Scientist: The target is a NUDIX domain-containing protein from Streptomyces.

Target sequence: MSRAVTSLLRRHRRQLRPDEPRWHPRATGSLALWQLDGDIALVLPTYNQRGWYLPGGALEQDEDPERALSRELLEETGLRRQPLRLLVIESVRADPARGKPAGENYIWQVEPPTRQEWDNIRLPPQELKDKRLVPPSDLGQFVRPALERRIRTALKAQATNTTLYLPPSH

Starting binder: EVYVLDPRNPDFFATVEEQLDANRDSPYGDTVRRSFRHFARILERRGGPEDREAARILLRLIAEYE

Modelled complex:
């Protein structure tokens, strides 16, 4: 439960305990598979200890995943982009040890930037401290295994012109 | 395990039903239903008659598991 904003009956039946996962809008994200010459765009959050991640971010309450992608890319990069095609839907397990509720990830194919557009991106320094283009062969050096799996699933969906679903894993 | 989400695949709705059923009583049931509900909305926005019909069936199927 990303938390806790589900059916009215569930909210009325439950009081959150200190150790119980809570619904949180940030557990549901819309992310860009954004490439230039085959290299994958990654960003490094200023405060996030996860390391490098895909551009994008959390859905706001009741926001469509498509709108969230365009909004986050504009906020993070200044570039106006619309999602071209949905590549991956992932149902994400809660991670109570990290305070992460259950949620969803949506990964979108996005029109590439030009080299000039990429080079001229000015990141919002309170949110992102770096950007990088990473060859797919190097992903494991930059991203945690869960993100690497998402990216490789998205690359497969792109190559096969499909949409792929990742169920909750144990 | 990774599943193909393509309404033109003859196994599409059986695949969705399998995932909904497997997670009916799991702590992630709401998350799975939300994922497929968003996919239904995406299909509706694509706007073709086949996609709109698939979205309608998908939403009805999801409702059976709520």
């Amino acid at each position: 439960m990303s938390r806790a904003v589900t059916s009215l009956l569930r909210r009325h039946r439950r009081q959150l305990r200190p150790d119980e996962p809570r619904w949180h809008p940030r557990a549901t994200g819309s992310l860009a598979l954004w490439q230039l010459d085959g290299d994958i765009a990654l960003v490094l959050p200023t405060y996030n200890q996860r390391g490098w991640y895909l551009p994008g971010g959390a859905l706001e309450q009741d926001e469509d995943p498509e709108r969230a992608l365009s909004r986050e890319l504009l906020e993070e990069t200044g570039l106006r982009r619309q999602p071209l095609r949905l590549l991956v839907i992932e149902s994400v397990r809660a991670d109570p040890a990290r305070g992460k509720p259950a949620g969803e990830n949506y990964i979108w194919q996005v029109e590439p930037p030009t080299r000039q557009e990429w080079d001229n991106i000015r990141l919002p320094p309170q949110e992102l401290k770096d950007k990088r283009l990473v060859p797919p062969s190097d992903l494991g050096q930059f991203v945690r295994p869960a993100l690497e799996r998402r990216i490789r699933t998205a690359l497969k969906a792109q190559a096969t012109n499909t949409t792929l679903y990742l169920p909750p894993s144990h | 395990e990774v599943y193909v989400l393509d309404p033109r695949n003859p196994d599409f709705f059986a695949t969705v039903e399998e995932q909904l059923d497997a997670n009916r009583d799991s702590p992630y049931g709401d998350t799975v239903r939300r994922s497929f509900r968003h996919f239904a909305r995406i299909l509706e926005r694509r706007g073709g008659p086949e996609d709109r019909e698939a979205a309608r069936i998908l939403l009805r199927l999801i409702a059976e598991y709520e």

Colleague: All structures here, and every verdict on whether binding rises, falls or holds, are computed rather than measured.

Scientist: Will the target be bound less tightly after the binder mutation Val32Ile?

Colleague: Yes, much less tightly, by prediction. Val32, in helix 2, rests against target Pro168. Isoleucine only grazes that residue, Ser91 and Tyr165, and binder Ser35 loses its hydrogen bond to target Ser91. The extra carbon may not fit.

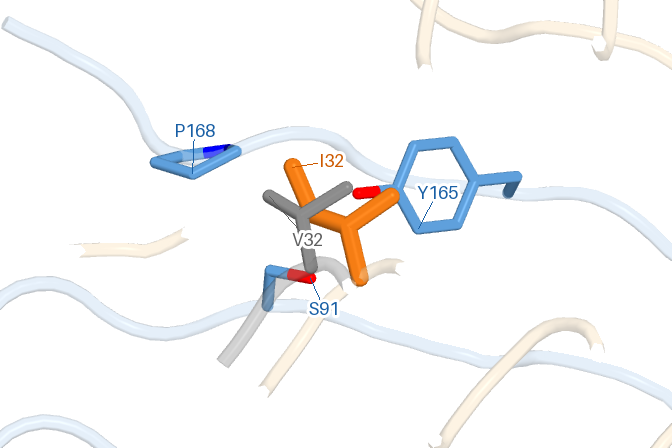
Val32Ile near target Ser91, Tyr165 and Pro168, with the old side chain gray, the new orange and target residues blue. Dashes in these pictures mark polar contacts in a single prediction; the text counts only contacts that most of the models share.

Scientist: Rate Tyr3Ile as positive, negative or null for affinity.

Colleague: Positive, the prediction says, and this becomes the template. Either residue, in the binder's N-terminal loop, makes a backbone hydrogen bond with target Tyr165 and lies against Tyr165 and Pro167. Isoleucine's branching may suit an extended backbone, though these unchanged contacts don't explain the gain.

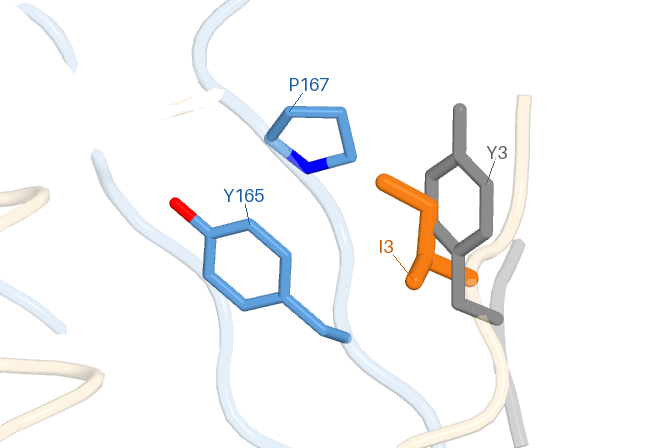
Tyr3Ile beside target Tyr165 and Pro167.

Scientist: Does Arg34Trp compromise binding relative to the template?

Colleague: Yes, it is predicted to. From helix 2, Arg34 lies against target Trp23 and Glu104, which tryptophan merely brushes. A flexible, positive side chain probably suits that acidic neighbor better.

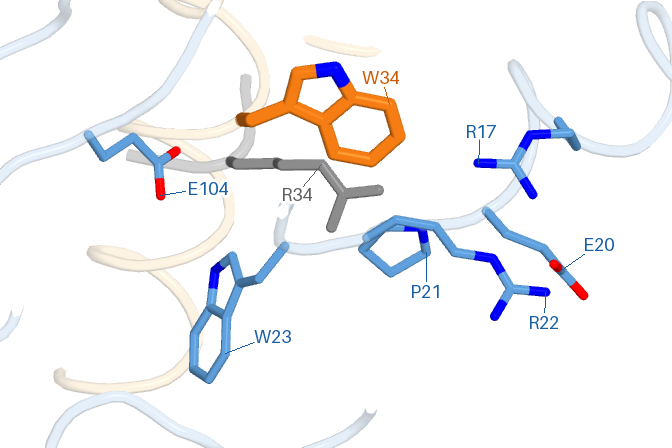
Arg34Trp with target residues including Trp23 and Glu104.

Scientist: Before I put Leu5Glu on the order sheet, does it hurt binding?

Colleague: Yes, predicted binding suffers badly. Leu5, in the N-terminal loop, shares a backbone hydrogen bond with target Thr163 and nestles against Thr163 and Tyr165. With glutamate, the binder cannot be placed reliably. Burying a charge there is probably costly.

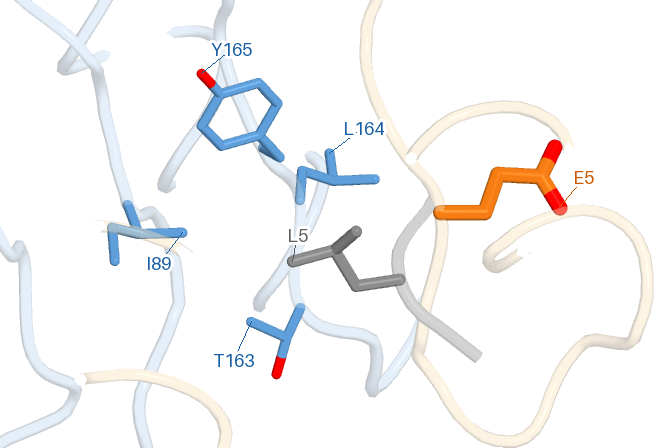
Leu5Glu near target Ile89, Thr163, Leu164 and Tyr165.

Scientist: Will Thr31Val with Val32Leu loosen the hold on the target?

Colleague: Yes, a looser hold is expected. In helix 2, Val31 lacks the hydroxyl with which threonine bonds to target Gly103 and Glu104, while Leu32 trades target Pro168 for Tyr165. The binder shifts, and either mutation could be responsible.

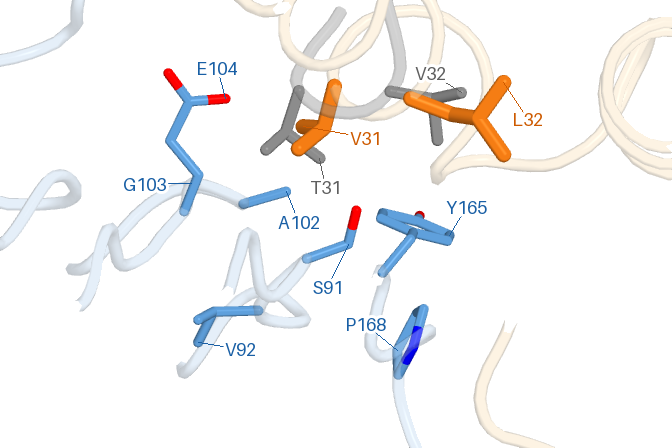
Thr31Val and Val32Leu with target residues including Gly103, Glu104, Tyr165 and Pro168.

Scientist: Is Asn9Asp positive, negative or null?

Colleague: Positive, by prediction, so the template takes it on. Neither residue at this loop position touches the target consistently. Binder Arg34 gains a salt bridge to target Glu104, but the contacts don't reveal why.

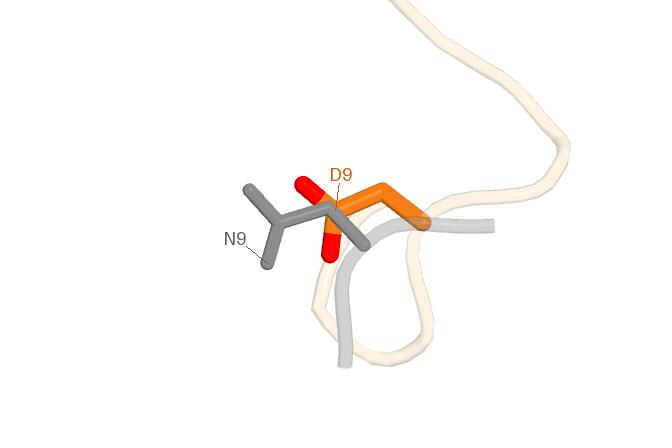
Asn9Asp, with no target residue close enough to draw.

Scientist: Does Ile3Tyr compromise binding?

Colleague: Yes, the reversal is predicted to weaken it. Position 3 keeps its contacts with target Tyr165 and Pro167, while binder Tyr28 and Arg46 lose touch with target Ala94 and Pro83, respectively. Isoleucine again comes out ahead, without a clear local reason.

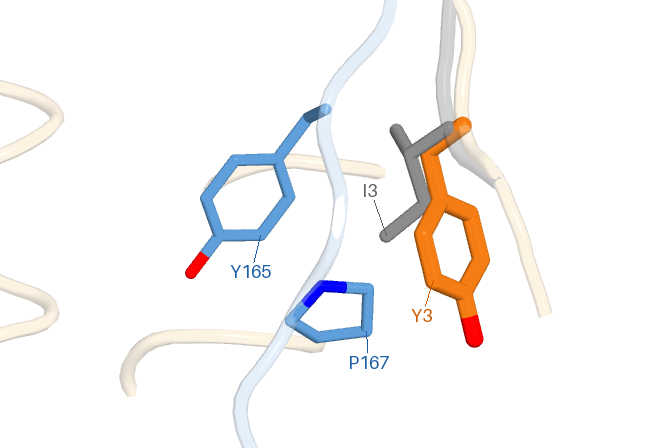
Ile3Tyr beside target Tyr165 and Pro167.

Scientist: If I order Glu1Asp, does binding suffer?

Colleague: No, it's essentially neutral in the prediction, and the template stays. Both acids at the binder's tip only skim target Tyr165 and Pro167, so shortening the side chain probably costs little.

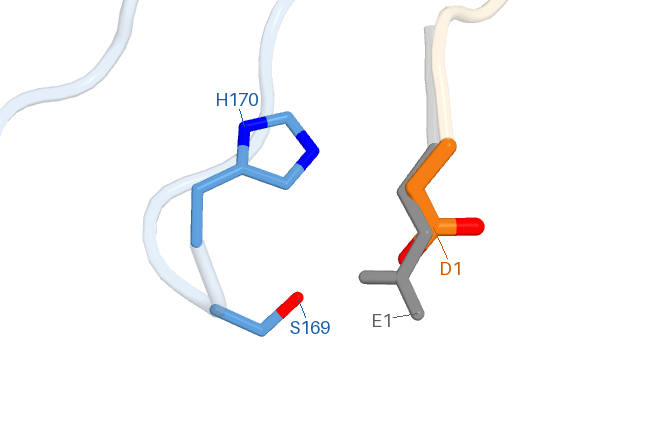
Glu1Asp near target Ser169 and His170.

Scientist: Will the target be bound less tightly after Glu1Asp plus Phe36Gln?

Colleague: Yes, far less tightly, as modelled. Phe36, in helix 2, presses against target Tyr165, which glutamine hardly reaches. The binder shifts, and its Gln19, in helix 1, also leaves Tyr165. Since Glu1Asp alone looks neutral, suspicion falls on the lost ring.

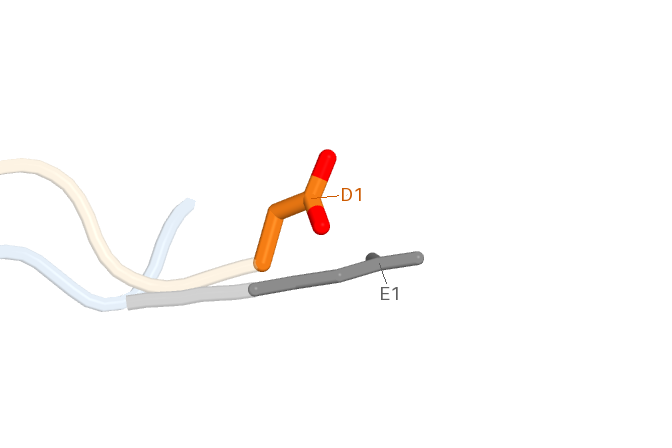
Glu1Asp, with the old binder laid onto the new pose and no target residue close enough to draw.

Scientist: How would you rate Arg45Glu for affinity?

Colleague: Negative, going by the prediction. Arg45, in helix 2, forms salt bridges with target Asp64 and Glu66. Glutamate instead puts a like charge beside Glu66. Binder Arg41 picks up a bridge to Asp64, apparently without making up the loss.

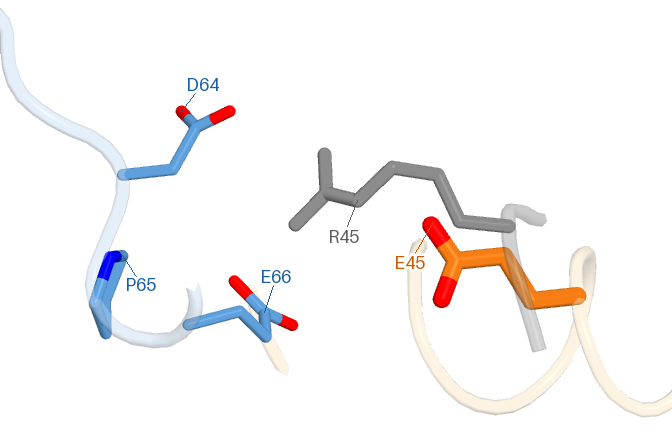
Arg45Glu facing target Asp64, Pro65 and Glu66.

Scientist: Does Arg45Pro compromise binding relative to the template?

Colleague: Yes, weaker binding is expected. Proline makes no lasting target contact, and the binder shifts. It may strain the helix, but both substitutions here remove the salt bridges, which suggests the positive charge matters.

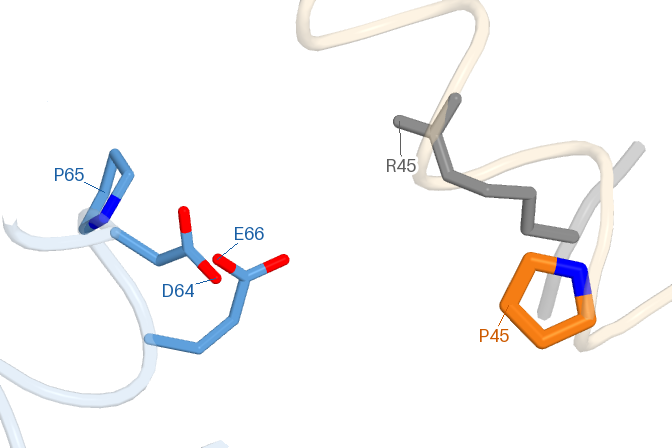
Arg45Pro near target Asp64, Pro65 and Glu66.

Scientist: Before Arg46Trp goes on the order sheet, does it hurt?

Colleague: Yes, predicted binding drops sharply. Arg46, also in helix 2, hydrogen-bonds to the backbone of target Pro83 and Leu84. Tryptophan lies against target Glu66, Pro83 and Trp108 but loses those bonds, and its bulk seems a poor substitute.

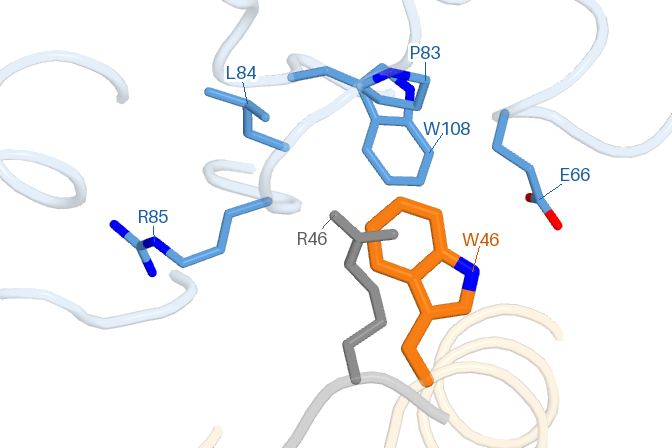
Arg46Trp with target residues including Glu66, Pro83, Leu84 and Trp108.

Scientist: Will the target be held less tightly with Ile3Asn?

Colleague: Yes, much less tightly, the prediction says. Asparagine keeps the backbone bond to target Tyr165 but loses Pro167, which isoleucine and tyrosine both reach. This spot appears to need a hydrophobic surface.

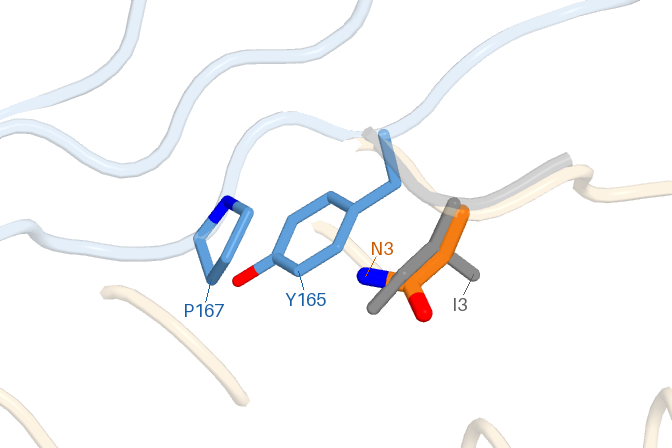
Ile3Asn beside target Tyr165 and Pro167.

Scientist: Rate Glu1Asp with Tyr28Arg: positive, negative or null?

Colleague: Null, by prediction, so the template is unchanged. Asp1 stays peripheral. In helix 2, Arg28 gives up tyrosine's hydrogen bond to target Arg93 and its contact with Ala94, yet still lies along Arg93 and Pro168. Its long carbon chain may stand in for the ring.

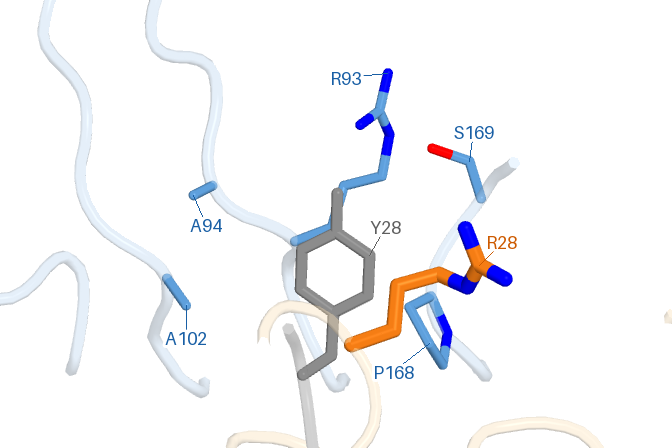
Tyr28Arg with target residues including Arg93, Ala94 and Pro168.

Scientist: Does Phe36Gln alone compromise binding?

Colleague: Yes, severely, as computed. Glutamine again scarcely meets target Tyr165, and binder Gln19 again moves from Tyr165 to Pro167. This mutation suffices for a large loss, probably because a polar amide cannot replace the contact between two aromatic rings.

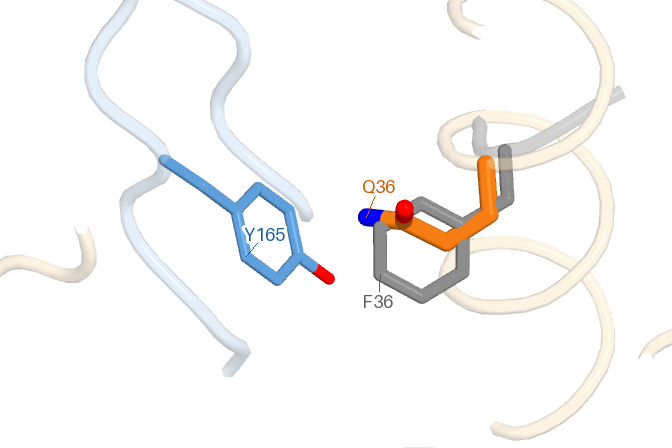
Phe36Gln beside target Tyr165.

Scientist: Suppose I order Ser35Leu with His38Asp. Does that hurt?

Colleague: Yes, predicted binding suffers heavily. In helix 2, Leu35 exchanges serine's hydrogen bond to target Ser91 for contacts with Ile89, Ser91, Glu104 and Tyr165. Asp38 hydrogen-bonds to target Tyr106 but loses histidine's contact with Pro65. Crowding or the added charge could be to blame.

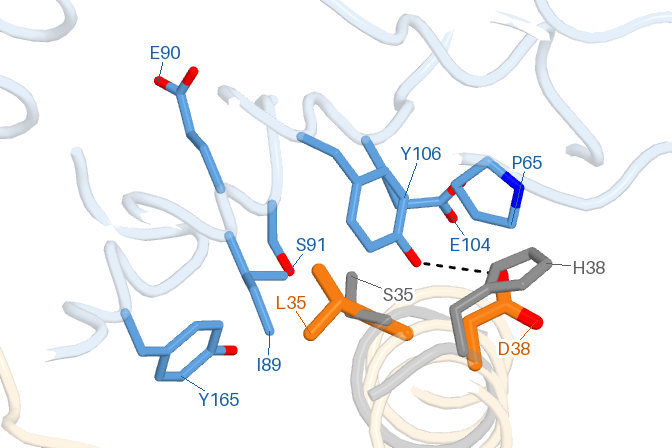
Ser35Leu and His38Asp with target residues including Pro65, Ser91, Glu104 and Tyr106.

Scientist: Will the target be bound less tightly after Val4Tyr plus Ser35Leu?

Colleague: Yes, far less tightly, in the model. In the N-terminal loop, Tyr4 keeps valine's contact with target Leu164, loses Thr162 and hydrogen-bonds to Lys156. Leu35 again touches more of the target while losing the bond to Ser91. Both variants containing it fare poorly, suggesting it is too large, though neither isolates it.

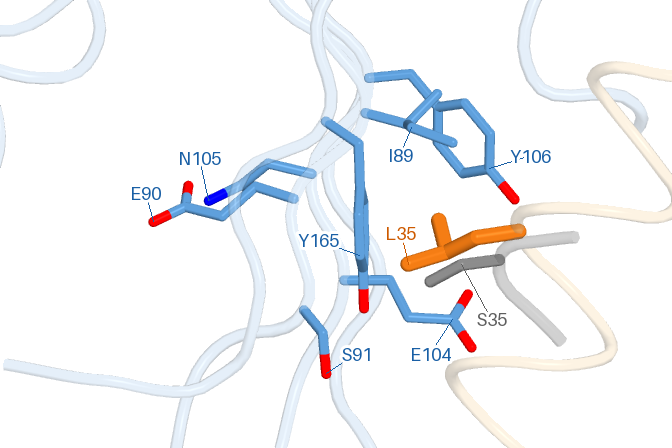
Ser35Leu with target residues including Ile89, Ser91, Glu104 and Tyr106.

Scientist: Is His38Val with Ile42Val positive, negative or null for affinity?

Colleague: Positive, the prediction says, and this becomes the template. In helix 2, Val38 keeps histidine's contacts with target Pro65 and Tyr106, while Val42 keeps isoleucine's with Trp108 and adds Leu86. Smaller hydrophobic side chains may seat the helix better, but neither mutation can be credited alone.

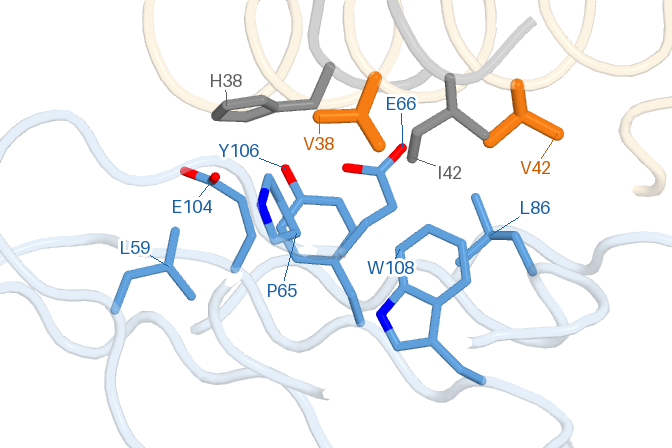
His38Val and Ile42Val with target residues including Pro65, Leu86, Tyr106 and Trp108.

Scientist: Which design is best overall?

Colleague: That one, carrying Tyr3Ile, Asn9Asp, His38Val and Ile42Val. It is predicted to bind far better than the start, with a confidently modelled interface.

Final binder: EVIVLDPRDPDFFATVEEQLDANRDSPYGDTVRRSFRVFARVLERRGGPEDREAARILLRLIAEYE

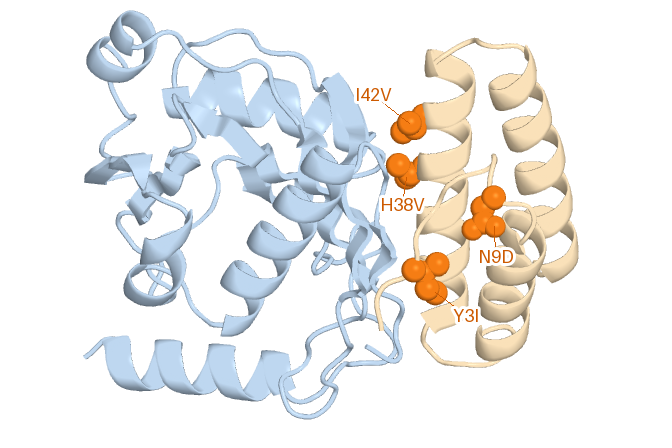
The final complex, with the target pale blue, the binder pale orange and side chains that differ from the start as orange spheres.

Scientist: So what does this target want from a binder?

Colleague: The predictions favor an N-terminal stretch that pairs its backbone with target Thr163 and Tyr165, using hydrophobic Ile3 and Leu5. Along binder helix 2, they favor aromatic Phe36 against target Tyr165, compact Val32 against Pro168, and valines at 38 and 42, taken together, over the patch formed by Pro65, Leu86, Tyr106 and Trp108.

They also favor binder arginines at 34, near target Glu104, at 45, facing Asp64 and Glu66, and at 46, where tryptophan does poorly. Aspartate is preferred to asparagine at binder position 9 for unclear reasons, while 1 and 28 tolerate the mutations tried. They disfavor small polar or charged replacements at 3, 5 and 36, losing the positive charge at 45, and extra bulk at 32 and probably 35.